Engineer: What is the target, and where does the binder sit on it?

Analyst: It is an FHA domain-containing protein from a Chloroflexota bacterium, possibly just one domain of it. The site is a patch of loops, addressed here by a helical minibinder of 90 residues. All structures and outcomes are expectations from a prediction model, and real binding may differ.

Engineer: The target sequence is: MAETMAMPTRTQPPAAGVAAGPQAELAIESGPDAGHTHRAGDQALRLGRSPDNDVIVRDPATSGHHARLERRGDEFWVVDLGSTNGTFVNGESIQEKQLNDGDRLTIGQNSVHFAVLGA

The starting binder is: MNEWEIGFLYYEKLAEEVVRLSPEYAEAARIALISLRNVTRKARRILRSPDPLSAENREEMADLQEMFDTQAAQIEELLRLARRAARRRR

This is the structural model for those sequences.
């Protein structure tokens, strides 16, 4: 069956609250950027002191390009990018680690809370 | 001894003075000093690498310099605060 290409853009109702893949939120809890929040979903988030990051952590102990948060299937993972002072999850130094709802990251001297939305 | 190591030793002495003068600021000084040690160690590794002046290494060294300078300024501020606190106790 050939499908027609002539239909207008809104030929079906918007998706009605059906969950997409998991979404999460990073909340910076300390330092100059405390109170800033960032949504994580399909797009990876780059974290660091440099202004070209998605999550900017303006802390002297944070590397310019420090870490990356990415979704792998239904999981969220944090990956250290060769940072000078390391990336920590709940006090443990990591190279990469799956994040769970409620985990806390340490990046430089800042605490960053990770929460799975709708968990 | 390279310039990074000379700088580290200078700020190590300042951080030790903060710790001596003020329990209040001691932990912040220790944390800043740990960061300076990591910066210095990484700078040494780059300087001893086969191509220390590569574009990638020069970019990394610029980032390390910014981190060093900022943490050094933090130690100086902590020392100023520690000295002020010590004077109030006299």
């Amino acid at each position: 069956m050939a499908e027609t290409m002539a239909m207008p853009t809104r030929t079906q109702p918007p998706a009605a609250g059906v969950a997409a893949g998991p979404q999460a939120e990073l909340a910076i809890e300390s330092g100059p950027d405390a109170g800033h929040t960032h949504r994580a979903g399909d797009q990876a988030l780059r974290l660091g002191r440099s202004p070209d990051n998605d999550v900017i952590v303006r802390d002297p102990a944070t590397s310019g390009h420090h870490a990356r948060l990415e979704r792998r299937g239904d999981e969220f993972w944090v990956v250290d990018l060769g940072s000078t002072n390391g990336t920590f999850v709940n006090g443990e130094s990591i190279q990469e680690k799956q994040l769970n709802d409620g985990d806390r990251l340490t990046i430089g001297q800042n605490s960053v809370h990770f929460a799975v939305l709708g968990a | 001894m390279n310039e990074w190591e000379i700088g580290f030793l200078y700020y190590e002495k300042l951080a030790e003075e903060v710790v001596r003068l003020s329990p209040e600021y001691a932990e912040a000084a220790r944390i800043a000093l740990i960061s300076l040690r990591n910066v210095t160690r990484k700078a040494r590794r780059i300087l001893r690498s086969p191509d220390p002046l590569s574009a990638e290494n020069r970019e990394e060294m610029a980032d390390l310099q910014e981190m060093f300078d900022t943490q050094a300024a933090q130690i100086e501020e902590l020392l100023r605060l520690a000295r002020r606190a010590a004077r109030r106790r006299r």

How do they meet?

Analyst: The target's loops present R49, P60 through G64, G82 through N85, and Q109. From the binder's second helix, I31 lies against Q109, S35 and N38 hydrogen-bond to N85, and K42 bonds to the G82 backbone. From its third, D63 and E66 form salt bridges with R49, M67 covers A61, and T70 meets P60. Binder residues N38, K42, L64 and M67 surround target T84.

Engineer: Each trial makes a substitution in the working design, the best binder so far. What does N38Q do?

Analyst: It is a predicted loss. Binder N38 rests on target T84 and hydrogen-bonds to N85, whereas the glutamine variant has no reliable placement. The extra methylene may carry the amide past its partner.

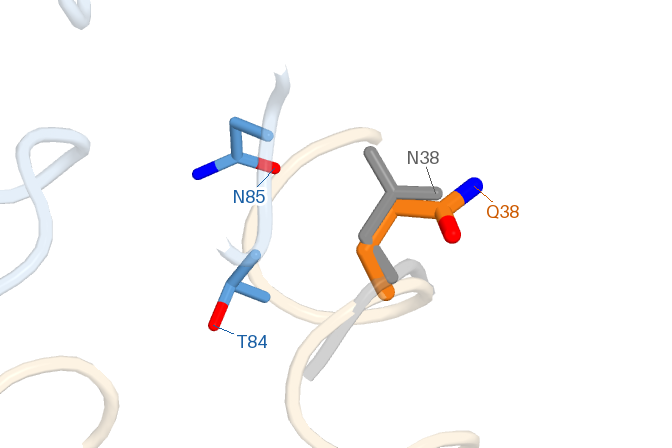
N38Q beside target T84 and N85, with the old side chain gray, the new one orange and target residues blue. Each close-up shows one of several predicted models, with close polar atoms joined by dashes; the text follows the consensus of the predictions, so the two can differ.

Engineer: And S35N, about a turn earlier on that helix?

Analyst: Predicted affinity is lower. Asparagine still touches target N85 but loses serine's hydrogen bond to it. The small hydroxyl seems to fit this spacing better than an amide does.

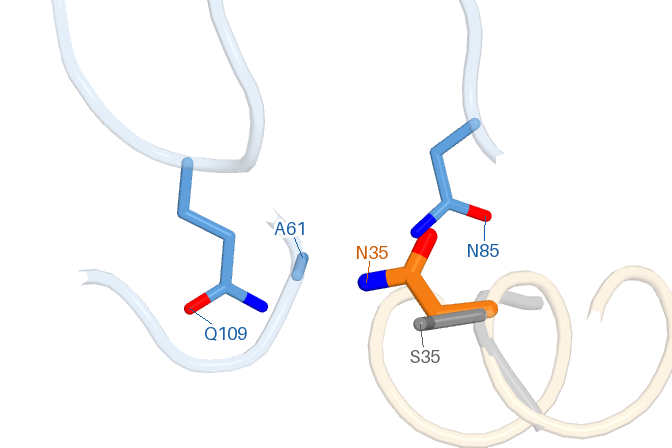
S35N with target A61, N85 and Q109.

Engineer: What about Q71D, in the third helix?

Analyst: That is predicted to impair binding severely. Binder Q71 only grazes target P60, A61 and Q109, yet with aspartate the model cannot settle on a complex. A charge may be costly beside these uncharged, partly nonpolar neighbours.

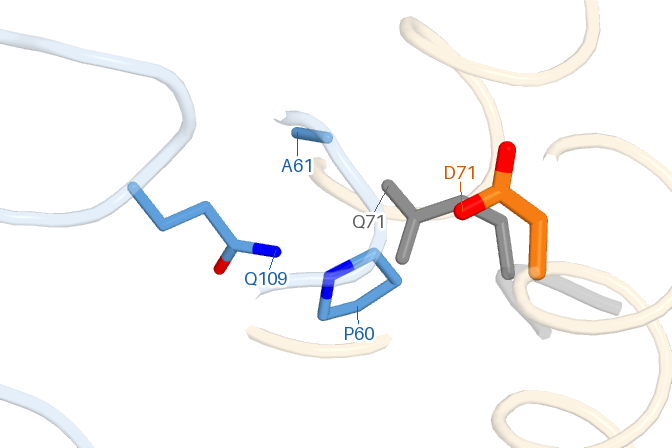
Q71D near target P60, A61 and Q109.

Engineer: How does D63I fare?

Analyst: It brings a large predicted loss. The binder's aspartate pairs with target R49 and hydrogen-bonds to the G64 backbone. Isoleucine's hydrocarbon side chain can do neither, which probably explains why the docking becomes uncertain.

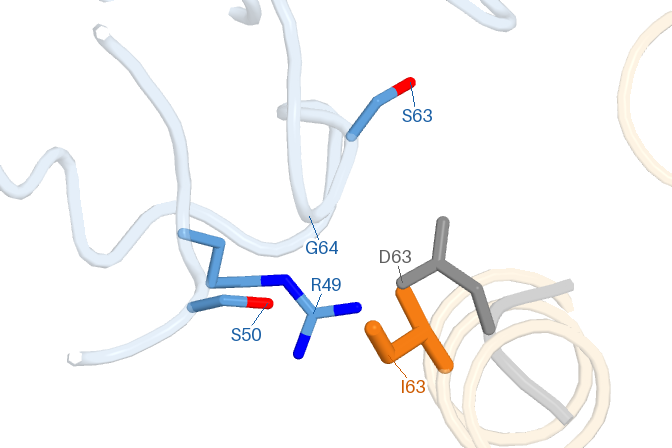
D63I with target R49, S50, S63 and G64.

Engineer: What happens with T70A?

Analyst: It is predicted to be advantageous, and A70 enters the working design. Both threonine and alanine sit against target P60, so the contacts don't explain the gain. Alanine favors helices more, and its methyl may be enough for the nonpolar proline ring.

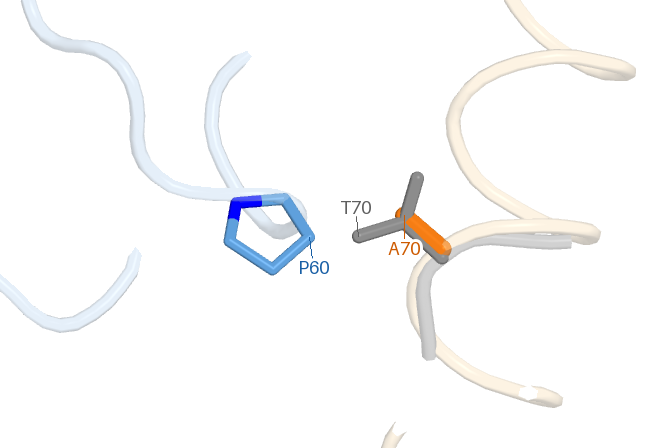
T70A beside target P60.

Engineer: With A70 in place, what does D63R give?

Analyst: Predicted affinity is far lower, and no dependable binding arrangement emerges. The acid that pairs with target R49 becomes a long, positive side chain, likely to repel it and poorly suited to replace the bond to G64.

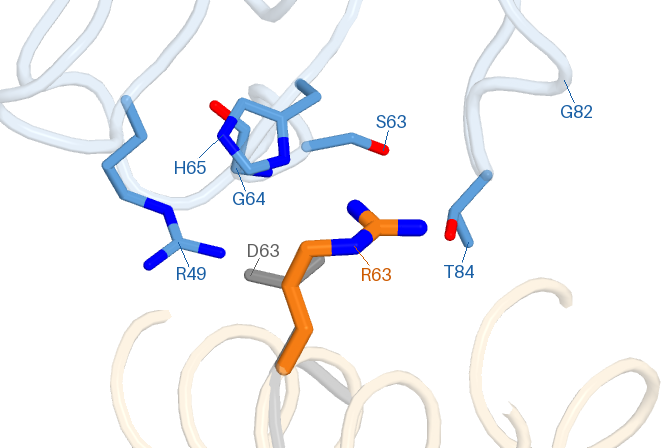
D63R laid onto the earlier design's pose, with target R49, S63, G64, H65, G82 and T84.

Engineer: And S35D?

Analyst: The substitution is predicted to be highly damaging. Serine's hydrogen bond to target N85 gives way to an unresolved interface. Aspartate is about the size of asparagine, so it may share that poor fit while adding a charge that is hard to shield from water.

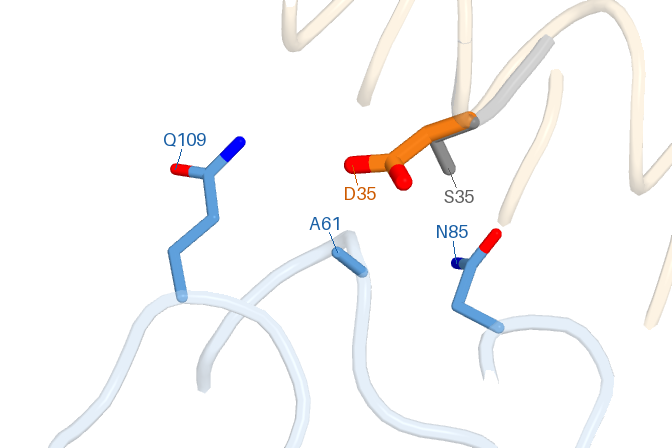
S35D laid onto the earlier design's pose, with target A61, N85 and Q109.

Engineer: What does L79I do, farther along the third helix?

Analyst: It is predicted to be tolerated, with essentially no change, and the working design keeps leucine. Neither of these similar hydrophobic side chains makes lasting contact with the target.

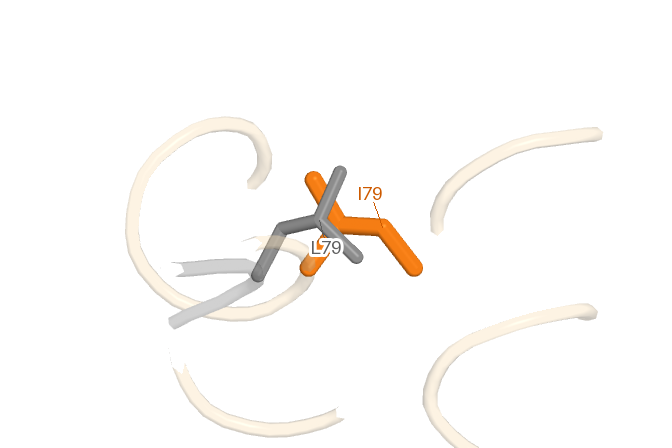
L79I, with no target residue close enough to draw.

Engineer: How about D63T?

Analyst: The predicted loss is large, and the binder's position becomes unclear. Threonine can form hydrogen bonds, but it is neutral and cannot replace the salt bridge to target R49. Polarity alone appears insufficient here.

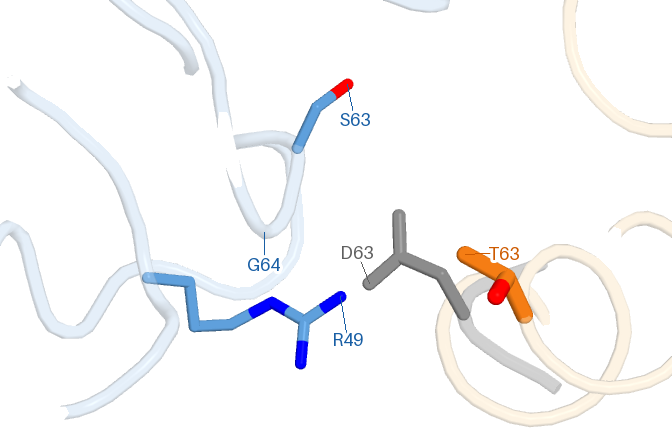
D63T with target R49, S63 and G64.

Engineer: What comes of V18A, in the first helix?

Analyst: It is predicted to improve binding, so A18 is carried forward with A70. Neither valine nor alanine holds a steady contact with the target, but binder M67 now also touches target T62. The smaller residue might let the helices settle differently, though that link is uncertain.

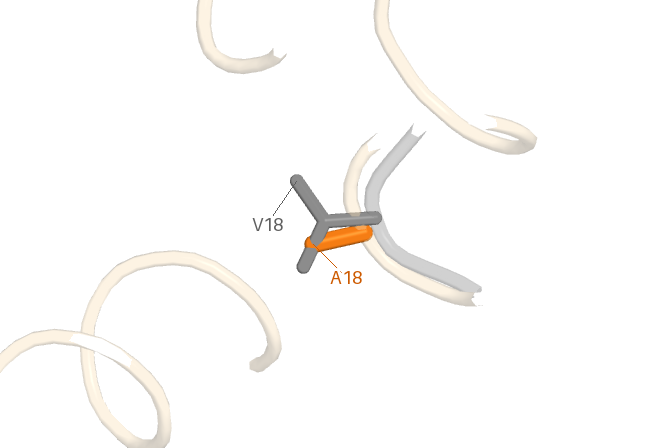
V18A, with no target residue near enough to show.

Engineer: And V39T, in the second helix?

Analyst: It is far inferior by the computed score. Either residue only brushes target T84, but other contacts shift. The binder loses the bond from S35 to N85 and the packing of L64 on T84. It gains a backbone hydrogen bond between D63 and R49, a bond from Q71 to the P60 backbone, and contact between Q74 and P60. Replacing a methyl with a hydroxyl may disturb the packing around T84, and the new contacts evidently don't compensate.

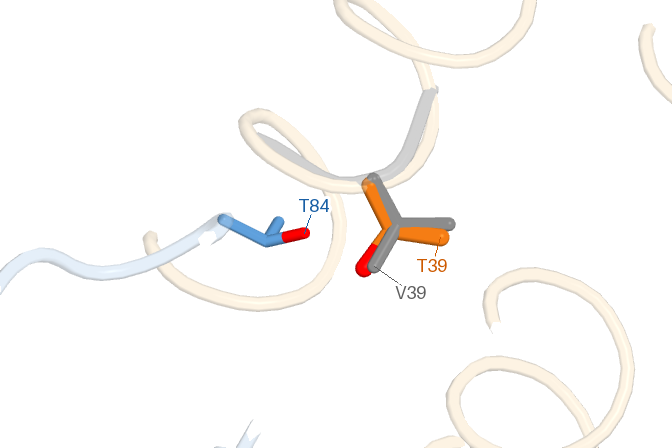
V39T beside target T84.

Engineer: What is the outcome for N38W?

Analyst: A large predicted loss, with no convincing docked arrangement. Tryptophan's bulky rings probably cannot fit where the binder's asparagine lies against target T84 and bonds to N85.

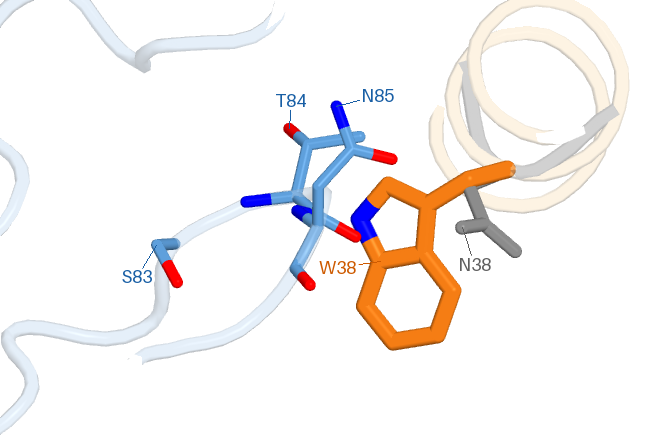
N38W laid onto the earlier design's pose, with target S83, T84 and N85.

Engineer: How does S35N behave now that A18 and A70 are present?

Analyst: Predicted affinity is much lower, a steeper drop than before. Again the hydrogen bond to target N85 becomes a simple touch. Those contacts don't explain why the penalty grows.

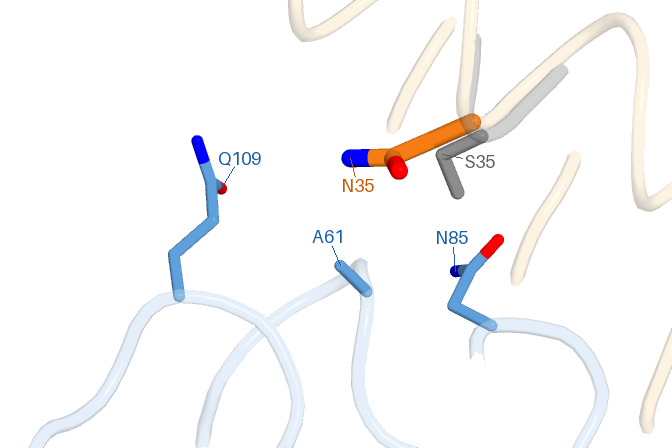
S35N near target A61, N85 and Q109.

Engineer: And N38Q in this background?

Analyst: It is predicted to be very damaging. Once more, asparagine's contacts with target T84 and N85 are replaced by an uncertain complex. Together with tryptophan, this suggests little room for anything longer, even with the same amide group.

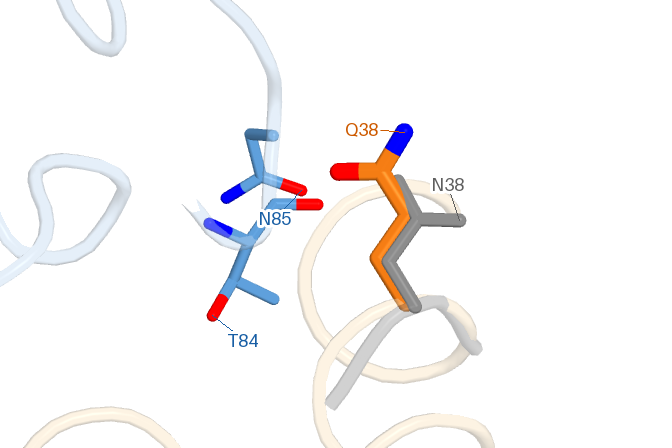
N38Q laid onto the earlier design's pose, with target T84 and N85.

Engineer: What about D63I on the same working design?

Analyst: It is again predicted to impair binding severely. Without the side chain that engages target R49 and G64, the binder finds no reliable position. The alanines apparently cannot make up for that pairing.

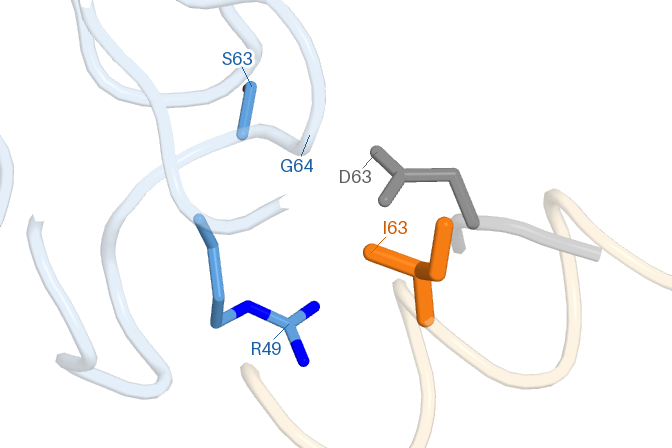
D63I beside target R49, S63 and G64.

Engineer: What does M67E do, a turn along the third helix?

Analyst: Predicted affinity falls sharply. Binder M67 spreads across target A61, T62, S63 and T84, while the glutamate variant cannot be placed with confidence. Putting a charge into that sheltered spot probably costs more than it returns.

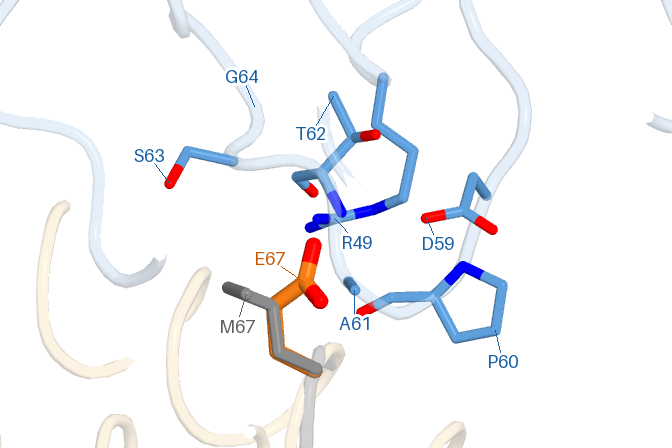
M67E laid onto the earlier design's pose, with target R49 and D59 through G64.

Engineer: And the uncharged M67N?

Analyst: That is a large predicted loss too, with the interface again unresolved. Asparagine is shorter and more polar than methionine. Charge therefore seems not to be the whole problem, and spanning these target loops likely takes a flexible, nonpolar side chain.

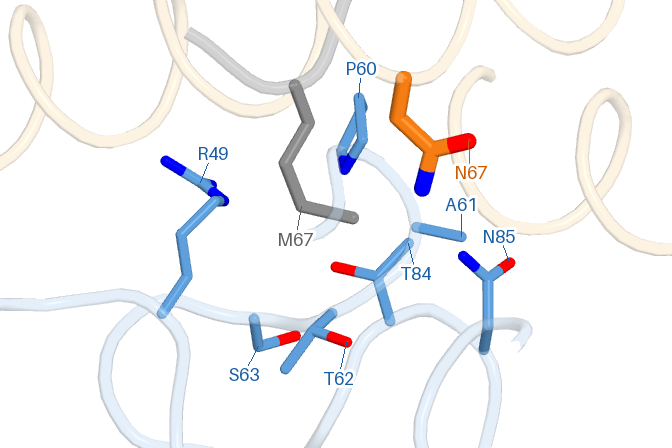
M67N with target R49, P60 through S63, T84 and N85.

Engineer: How does Q71L fare?

Analyst: It is a predicted gain, and L71 joins the working design. Binder Q71 by now rests on target P60, as does leucine. A hydrocarbon plausibly suits the proline ring better, consistent with the result for aspartate. The gain comes even though binder S35 loses its bond to N85 and N38 its packing on T84, so that serine bond appears dispensable here.

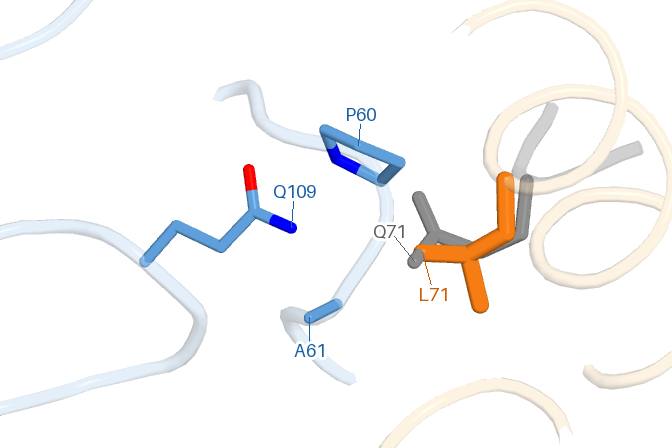
Q71L with target P60, A61 and Q109.

Engineer: With L71 present, what does V39T do?

Analyst: Predicted affinity is lower, though by less than before. Binder V39 now packs against target T84, whereas threonine only skims T84 and N85. The shapes are similar, so both trials point to a preference for valine's fully nonpolar surface.

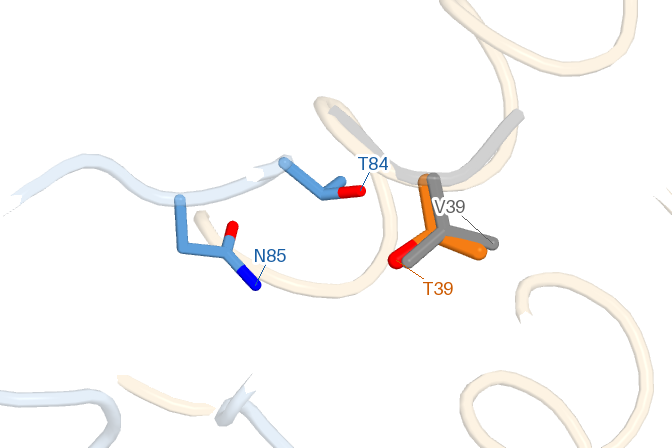
V39T near target T84 and N85.

Engineer: Which design comes out best overall?

Analyst: The one combining V18A, T70A and Q71L. It is far superior to the start by the computed score, and its interface is modelled with confidence.

Its sequence is: MNEWEIGFLYYEKLAEEAVRLSPEYAEAARIALISLRNVTRKARRILRSPDPLSAENREEMADLQEMFDALAAQIEELLRLARRAARRRR

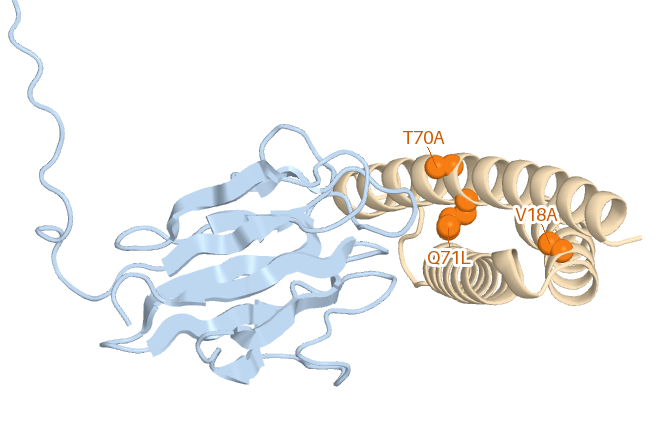
The whole final complex, with the target pale blue, the binder pale orange and side chains that differ from the start as orange spheres.

Engineer: So what does this target want from a binder?

Analyst: The predictions favor precisely fitted polar groups beside nonpolar packing. On the binder, aspartate at 63 engages target R49 and the G64 backbone, and asparagine at 38 bonds to N85. Methionine at 67 covers target S63 and T84, with V39 and L64 also against T84. Target P60 is best served by alanine at 70 and leucine at 71, and alanine is preferred at 18, away from the interface.

The final model also has binder E66 paired with R49, K42 bonded to the G82 backbone and resting on T84, and Q74 bonded to Q109, although no substitution tests those positions.

The predictions argue against removing or reversing the charge at 63, enlarging 38, making 39 or 67 polar, or placing aspartate at 71. At 35 they favor small serine over asparagine or aspartate, even though its hydrogen bond does not persist.